Engineer: What is the target, and where does the binder sit on it?

Analyst: It is a HicA family toxin from a type II toxin-antitoxin system in Chloroflexota, possibly just one domain of the protein. The site spans strands, neighbouring loops and a helical face.

Engineer: Here is the target sequence: MPSKAEKLLEQMRNSKSNWKRADLDKLYQGFGFVISHGGSHDIVKHPGFPQLRATLPRHRELAKGYVEFAVKLIDRLLELQKESEG

And here is the starting minibinder, 74 residues long: GPDPRSDREASRIADATLDARARAVRKYARLIRATGEVPRLRREMERELDRITERFDREMEKILDRALARALAQ

Here is the predicted structure of the unmutated complex.
Amino acid sequence: MPSKAEKLLEQMRNSKSNWKRADLDKLYQGFGFVISHGGSHDIVKHPGFPQLRATLPRHRELAKGYVEFAVKLIDRLLELQKESEG
Amino acid sequence: GPDPRSDREASRIADATLDARARAVRKYARLIRATGEVPRLRREMERELDRITERFDREMEKILDRALARALAQ
């Protein structure tokens, strides 16, 4: 059965509108990312892959670009994890 | 107005950002292998990765601002 985060990823692939910060928190954390406080944005990092990082706005509307980036970032994570199985 | 312009630009910026970060990690991996200066080069890599992220955030803010300006003009 797909996890809650895997379901969110598929939903976000199909639509980039009407997502909230909490949805991205669940998505990132479900794929092993760690979120920490920054200035105007919180910082998202993956402990296994330093190139995989993102930000999330703390006090502004969540632009669709952040949802698009999250999907691409996690697709890249899945590619990297598949390559490391070899 | 419709958002397809914003979506295309966001996708291009996301791809460019991911590519730039991958290049930075490969560069610093090579430098660390060549020199053994792990703490210094890791700090330098982190700074470069942060700069790339700051650029991404600026580009996303521009896309949001343009999309809001178009919506208000309707």
């Amino acid at each position: 059965m797909p996890s809650k985060a895997e379901k969110l990823l598929e939903q976000m692939r199909n639509s980039k509108s009407n997502w909230k910060r909490a949805d991205l928190d669940k998505l990132y954390q479900g794929f092993g990312f760690v979120i920490s406080h920054g200035g105007s944005h919180d910082i998202v990092k993956h402990p296994g892959f330093p190139q995989l990082r993102a930000t999330l706005p703390r006090h502004r509307e969540l632009a669709k670009g952040y949802v698009e980036f999250a999907v691409k970032l996690i697709d890249r994570l899945l590619e990297l994890q598949k390559e490391s199985e070899g | 107005g419709p958002d397809p312009r914003s979506d295309r630009e966001a996708s291009r910026i996301a791809d460019a950002t991911l590519d730039a970060r991958a290049r930075a990690v490969r560069k610093y991996a090579r430098l660390i292998r060549a020199t053994g200066e792990v703490p210094r080069l890791r700090r330098e890599m982190e700074r470069e990765l942060d700069r790339i992220t700051e650029r991404f955030d600026r580009e996303m803010e521009k896309i949001l601002d343009r999309a809001l300006a178009r919506a208000l003009a309707q």

How do they meet?

Analyst: All structures and binding effects here are computed predictions, with no experimental measurements behind them. On the binder's first helix, Ala14, Thr17 and Leu18 lie against target Phe69, Asp15 pairs with target Lys72, and Arg21 reaches target Gln51 and Arg53. On its second helix, Glu46 and Asp50 form salt bridges with target Arg53, Glu61 forms one with target Arg60, and Phe56 rests against target Tyr66 and Phe69. This design is our first parent sequence, and a candidate replaces the parent only by improving on it.

Engineer: Does S11G with A22G undermine what the parent sequence already does well?

Analyst: No, the candidate is predicted to keep pace. In the first helix, Ser11 gives up its hydrogen bond to target Lys72, and the glycine only grazes that residue and Glu68. Binder position 22 goes from no lasting contact to brushing target Gln51. That hydrogen bond seems dispensable here.

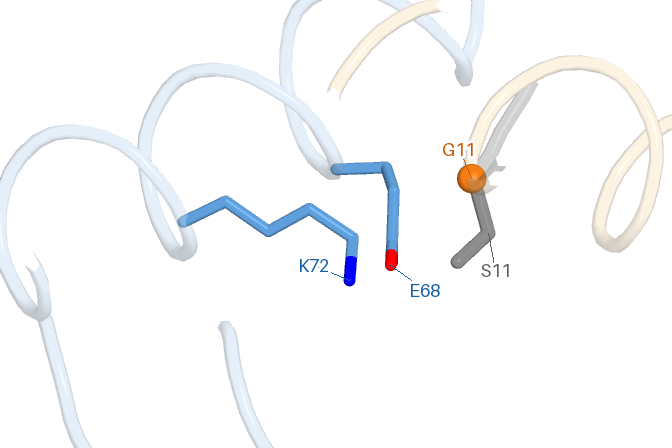
S11G is shown with the old side chain in gray, the new residue in orange, and target Glu68 and Lys72 in blue. Throughout, dashed lines are the polar contacts of just the one model drawn; the description keeps to bonds found in a majority of the models.

Engineer: Can the D57E variant out-bind the parent sequence?

Analyst: No, the prediction is a tie. Asp57, in the second helix, sits against target His41 and Thr55 and hydrogen bonds to Thr55 and Tyr66. The longer glutamate keeps the charge and all of this except the Tyr66 bond, which may be why little changes.

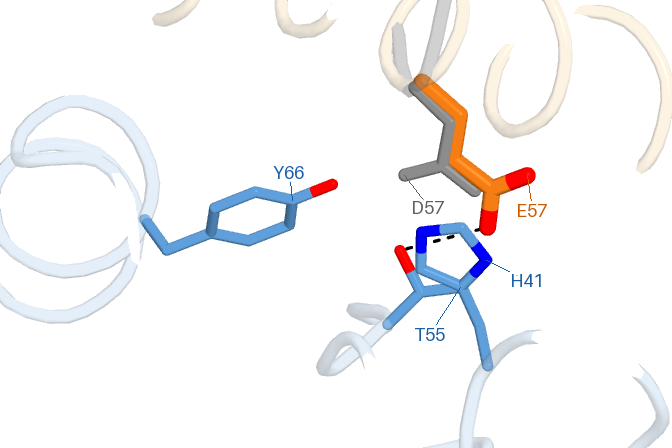
D57E is shown with target His41, Thr55 and Tyr66.

Engineer: Good or bad for binding: D57L?

Analyst: Bad, as predicted. Leucine's side chain cannot make the hydrogen bonds that aspartate makes to target Thr55 and Tyr66, so this spot may prefer a polar group. That is an inference, since the leucine cannot be placed reliably.

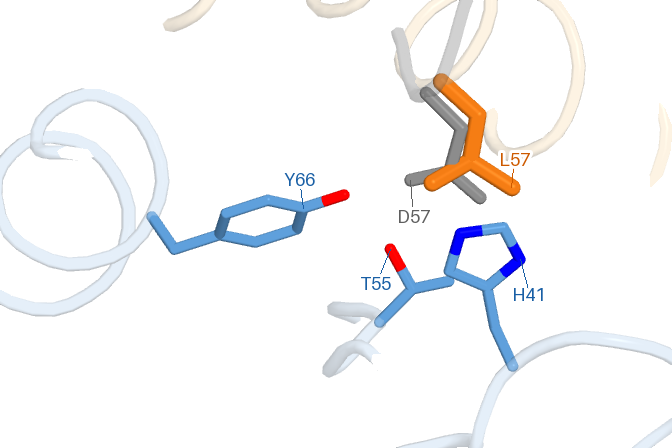
D57L is shown beside target His41, Thr55 and Tyr66.

Engineer: Would D50N make the binder better?

Analyst: Probably not; predicted binding looks unchanged. Asp50, in the second helix, forms a salt bridge with target Arg53, whereas neutral asparagine hardly reaches it. Binder Glu46 also pairs with that arginine and may cushion the loss.

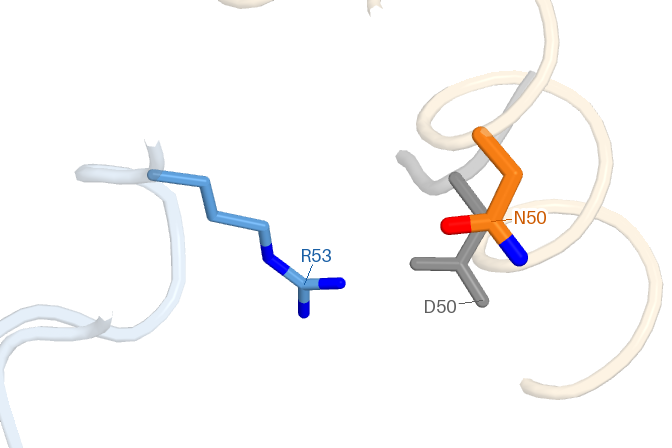
D50N is shown with target Arg53.

Engineer: Does A10S undermine the parent sequence's hold on the target?

Analyst: No, it is predicted to build on it. Ala10, in the first helix, only skims target Gly65, and serine skims both Gly65 and Glu68. Elsewhere, binder Leu64 gains contact with target Arg60. A hydroxyl may suit this polar edge, but such faint local contacts hardly explain the gain. A10S is carried forward.

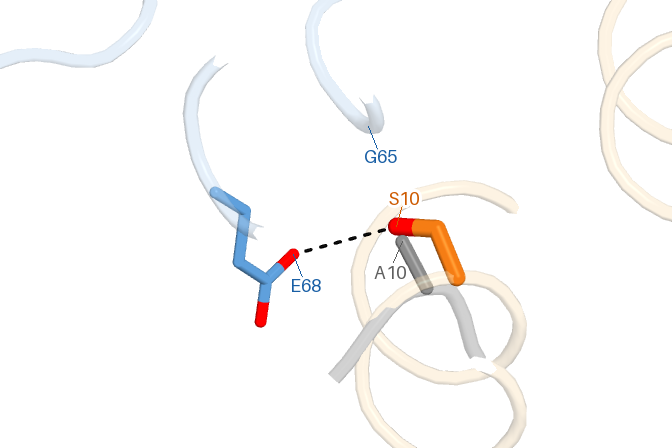
A10S is shown with target Gly65 and Glu68.

Engineer: Can E61Q out-bind this new parent sequence?

Analyst: No, it is expected to fall short. Glu61, in the second helix, lies against target Arg60 and forms a salt bridge with it. Glutamine has a similar size but no charge and makes only glancing contact, while binder Leu64 also loses Arg60. The charge pair probably helps hold this target loop against the binder.

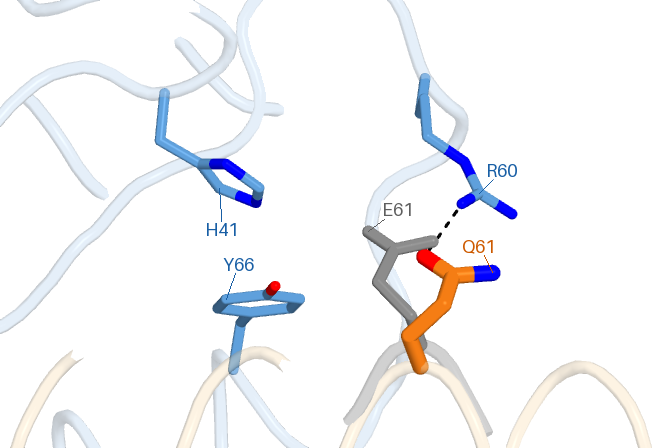
E61Q is shown with target His41, Arg60 and Tyr66.

Engineer: Is E46K good or bad for binding?

Analyst: Bad, by prediction. Glu46, in the second helix, pairs with target Arg53, and lysine would bring a positive charge toward that arginine and nearby target Lys45. Repulsion is plausible, although the lysine's placement is too uncertain to describe new contacts.

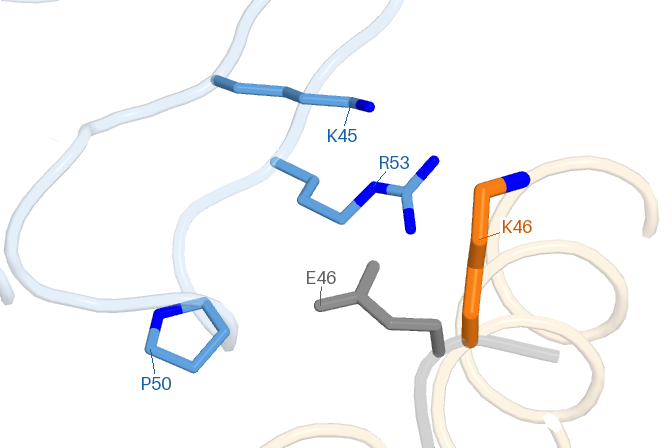
E46K is shown with target Lys45, Pro50 and Arg53.

Engineer: Would R21Q together with D57Y make the binder better?

Analyst: Probably, yes, and the predicted gain is large. In the first helix, Gln21 keeps the arginine's contact with target Gln51 and its hydrogen bond to the backbone of target Arg53, but no longer lies against Arg53. In the second, Tyr57 stays on target His41 and Thr55, loses the hydrogen bond to Thr55 and reaches target Pro57. Binder Leu18 and Thr53 also gain contact with target Leu73 and Arg53 respectively, and binder Asp50 pairs with target Lys45.

Removing a positive charge beside target Arg53 could help, as could the broad tyrosine ring, but this candidate cannot separate them. Both substitutions are carried forward.

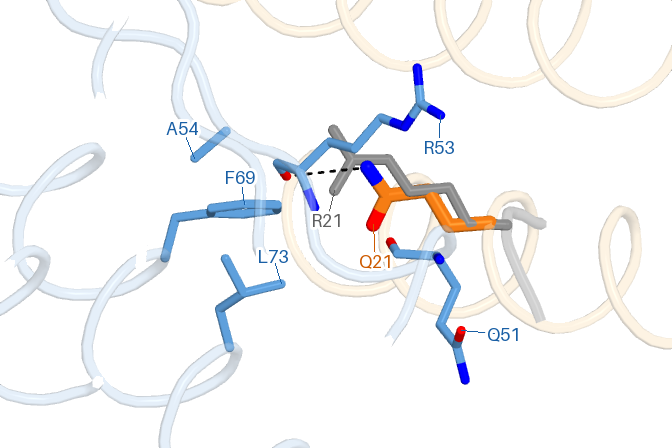
R21Q is shown with target Gln51, Arg53, Ala54, Phe69 and Leu73.

Engineer: Does Q21L with M45F undermine what the parent sequence now does well?

Analyst: Yes, the pair is predicted to undermine it. Leu21 loses glutamine's hydrogen bond to the backbone of target Arg53 and only brushes that region. In the second helix, Met45 lies on target Pro50, whereas phenylalanine meets Gln51. Binder Leu49 also loses target Pro50, and binder Asp50 loses target Lys45. New hydrogen bonds to target Thr55 and His59 apparently do not compensate. Neither substitution can be blamed alone.

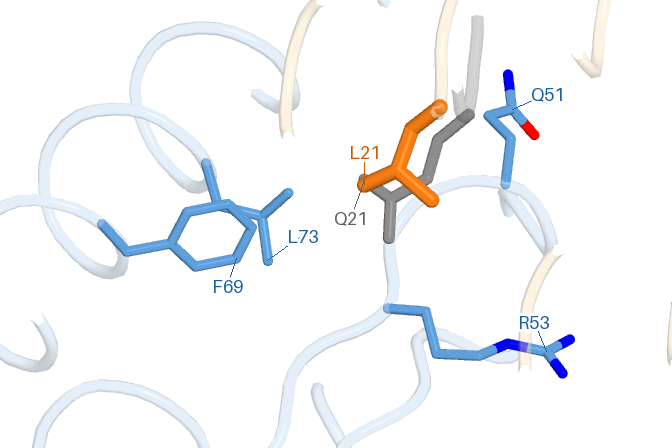
Q21L is shown with target Gln51, Arg53, Phe69 and Leu73.

Engineer: Can the Y57E variant out-bind the parent sequence?

Analyst: No, their computed binding is about level. Glutamate gives up tyrosine's contact with target Pro57, stays against His41 and Thr55, and hydrogen bonds to Thr55 and Tyr66. Polar bonds may make up for the lost ring, so the earlier gain does not seem to require tyrosine specifically. The parent keeps Tyr57.

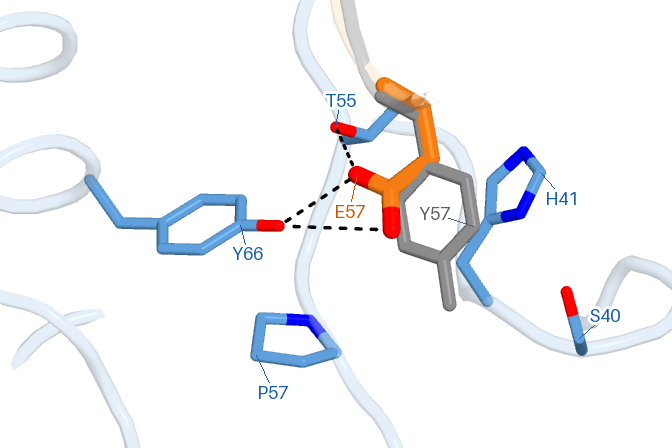
Y57E is shown with target Ser40, His41, Thr55, Pro57 and Tyr66.

Engineer: Good or bad for binding: M60G?

Analyst: Neither, according to the prediction. Met60, in the second helix, covers target Gly65 and Tyr66, while glycine makes no lasting contact. Other contacts go too, including binder Phe56 with target Tyr66. Glycine also tends to loosen helices, so the contacts leave this tolerance unexplained.

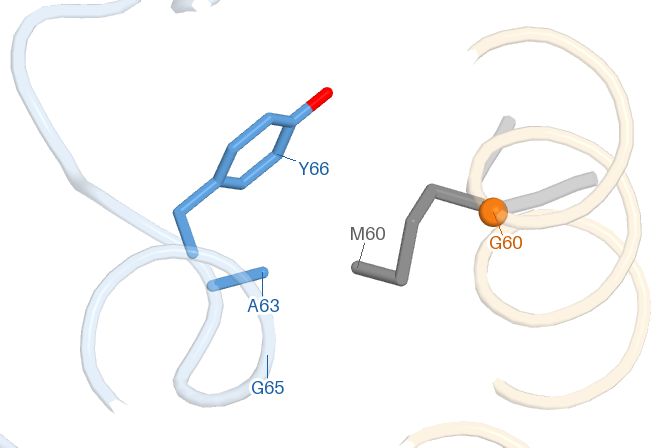
M60G is shown with target Ala63, Gly65 and Tyr66.

Engineer: Would D15N improve the binder?

Analyst: Probably not; predicted binding looks worse. Asp15, in the first helix, forms a salt bridge with target Lys72, and asparagine replaces it with a hydrogen bond. The shape is similar and the charge is gone, though one substitution cannot establish that charge is what matters.

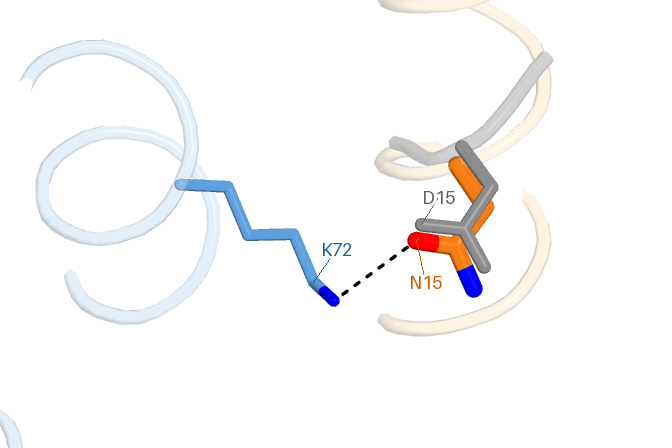
D15N is shown with target Lys72.

Engineer: Does D15E undermine the parent sequence?

Analyst: Yes, and the predicted loss is large. Glutamate keeps the salt bridge with target Lys72 and even adds packing against it, so the contacts do not explain the drop. A negative charge at this position is evidently not enough.

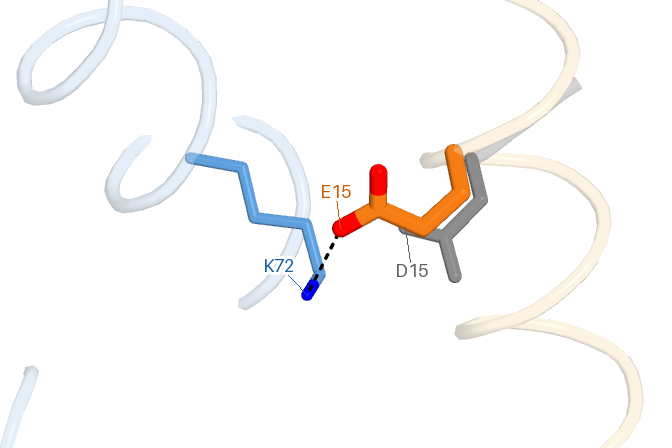
D15E is shown beside target Lys72.

Engineer: Can V25Y out-bind the parent sequence?

Analyst: No, it is modelled as a tie. Val25, in the first helix, touches target Gln51, and tyrosine extends that contact to Pro50. Covering more of this target loop seems to add little.

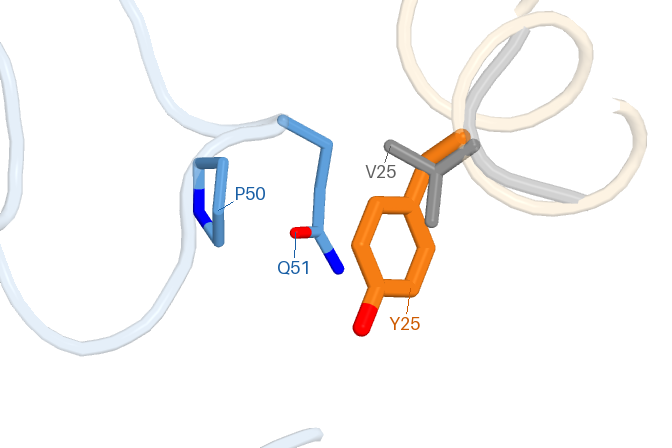
V25Y is shown with target Pro50 and Gln51.

Engineer: Is D15Q good or bad for binding?

Analyst: Neither good nor bad, as computed. Like asparagine, glutamine trades the salt bridge with target Lys72 for a hydrogen bond. Here, though, binder Ser10 and Ala14 gain contacts with target Gly65, and binder Asp7 goes from a salt bridge to packing with target Lys64. Binder Leu18 and Gln21 lose their packing on target Leu73 and Gln51 respectively. The first helix may settle differently and compensate, but neither charge nor length alone accounts for position 15. Asp15 stays.

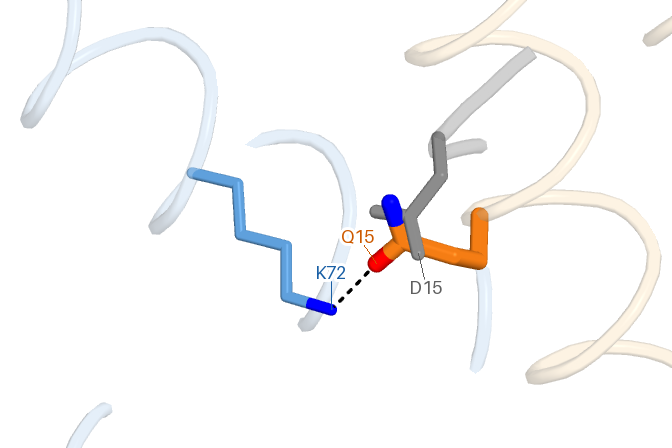
D15Q is shown next to target Lys72.

Engineer: Would I13L make the binder better?

Analyst: Probably, yes; predicted binding improves. Neither isoleucine nor leucine at this first-helix position makes sustained contact with the target, so the interface offers no explanation. Leucine generally favors helices more than the beta-branched isoleucine does, and it might steady the binder's own fold. I13L is carried forward.

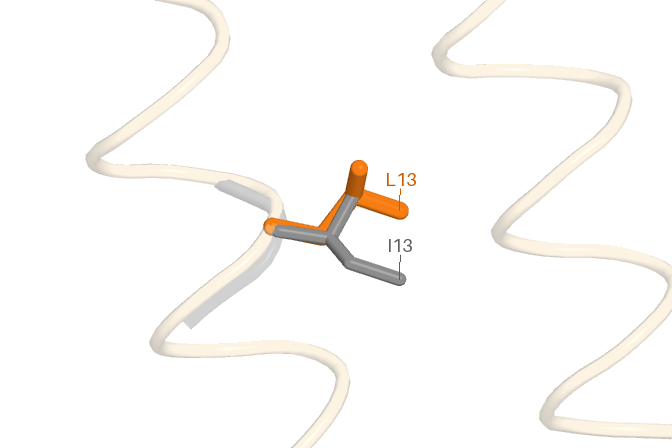
I13L is shown with no target residue near enough to draw.

Engineer: Does S11N undermine what this parent sequence does well?

Analyst: No, it is expected to keep pace. Binder Ser11 now hydrogen bonds to target Glu68 and Lys72. Asparagine keeps the Lys72 bond and rests against Glu68 instead, while binder Ala14 gains contact with that lysine. It looks like an even exchange.

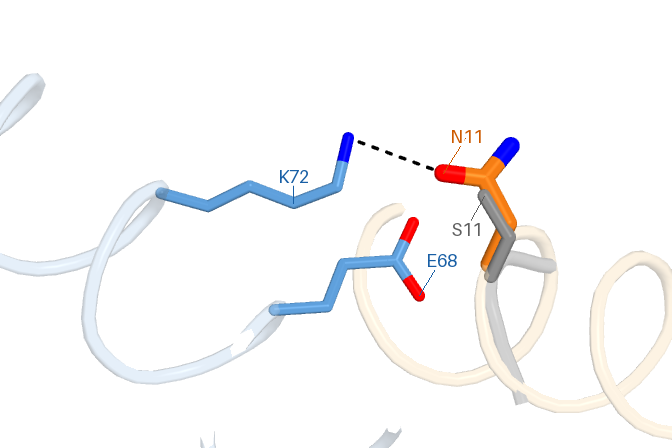
S11N is shown with target Glu68 and Lys72.

Engineer: Can a candidate with V25A and F56W out-bind the parent sequence?

Analyst: No, it ties in the prediction. Binder Ala25 still touches target Gln51, as valine does. In the second helix, Trp56 keeps phenylalanine's contacts with target Tyr66 and Phe69 and adds Thr55. The patch seems to have room for a larger ring, though the two substitutions could have offsetting effects.

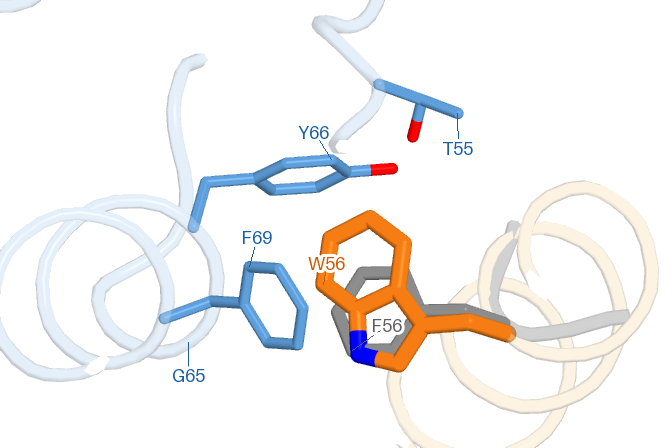
F56W is shown with target Thr55, Gly65, Tyr66 and Phe69.

Engineer: Good or bad for binding: D15K with Y57D?

Analyst: Bad, by a wide predicted margin. Binder Lys15 loses the salt bridge to target Lys72 and finds no stable partner, perhaps because like charges repel. Binder Asp57 keeps target His41 and hydrogen bonds to Thr55, but lacks tyrosine's packing on Thr55 and Pro57 and its bond to the backbone of target Ser40. Binder Thr53 and Glu54 also lose target Arg53 and His41 respectively. The loss cannot be assigned to either substitution alone.

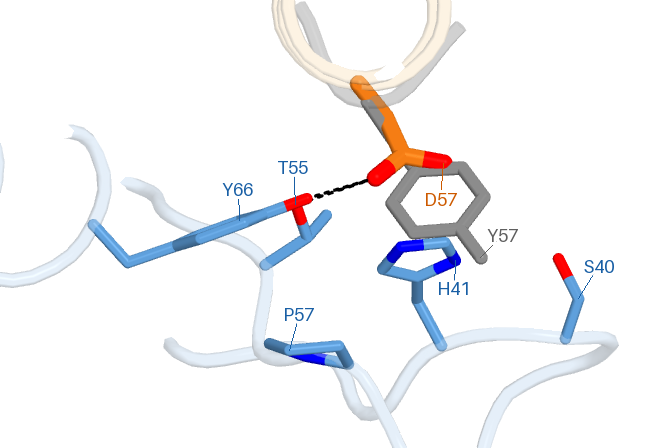
Y57D is shown with target Ser40, His41, Thr55, Pro57 and Tyr66.

Engineer: Which design comes out best overall?

Analyst: The one carrying A10S, I13L, R21Q and D57Y. It is predicted to bind far better than the start, and its interface is modelled with confidence. Its sequence is: GPDPRSDRESSRLADATLDAQARAVRKYARLIRATGEVPRLRREMERELDRITERFYREMEKILDRALARALAQ

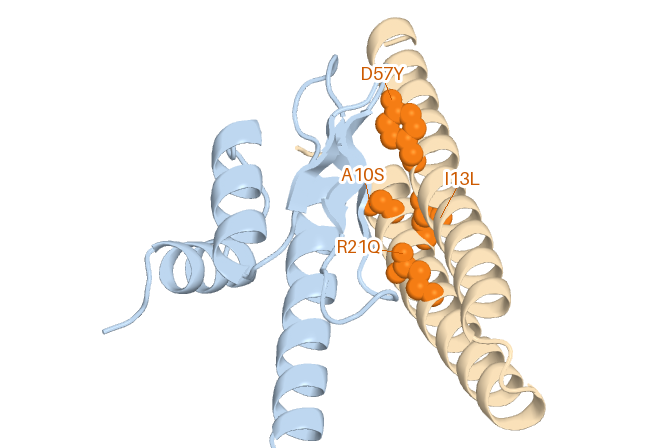
The whole final complex is shown with the target in pale blue, the binder in pale orange, and side chains that differ from the start as orange spheres.

Engineer: So what does this target want from a binder?

Analyst: The predictions favor acidic side chains facing its basic residues: binder Glu46 at target Arg53, Glu61 at target Arg60, and Asp15 at target Lys72, although glutamine can stand in at 15. Between them, binder Ala14, Thr17, Leu18 and Phe56 cover target Phe69, a largely nonpolar patch whose importance is inferred mainly from the structure.

They also favor binder Gln21, a neutral side chain bonded to the backbone of target Arg53, combined with tyrosine or glutamate at 57, both able to pack and hydrogen bond around target His41 and Thr55. Binder Ser10 and Leu13 help for less certain reasons, while positions 11, 25, 50 and 60 tolerate the substitutions tried.

On the binder, the predictions argue against lysine at 46, glutamine at 61, leucine at 57, and asparagine or especially glutamate at 15, as well as the pairs Q21L with M45F and D15K with Y57D.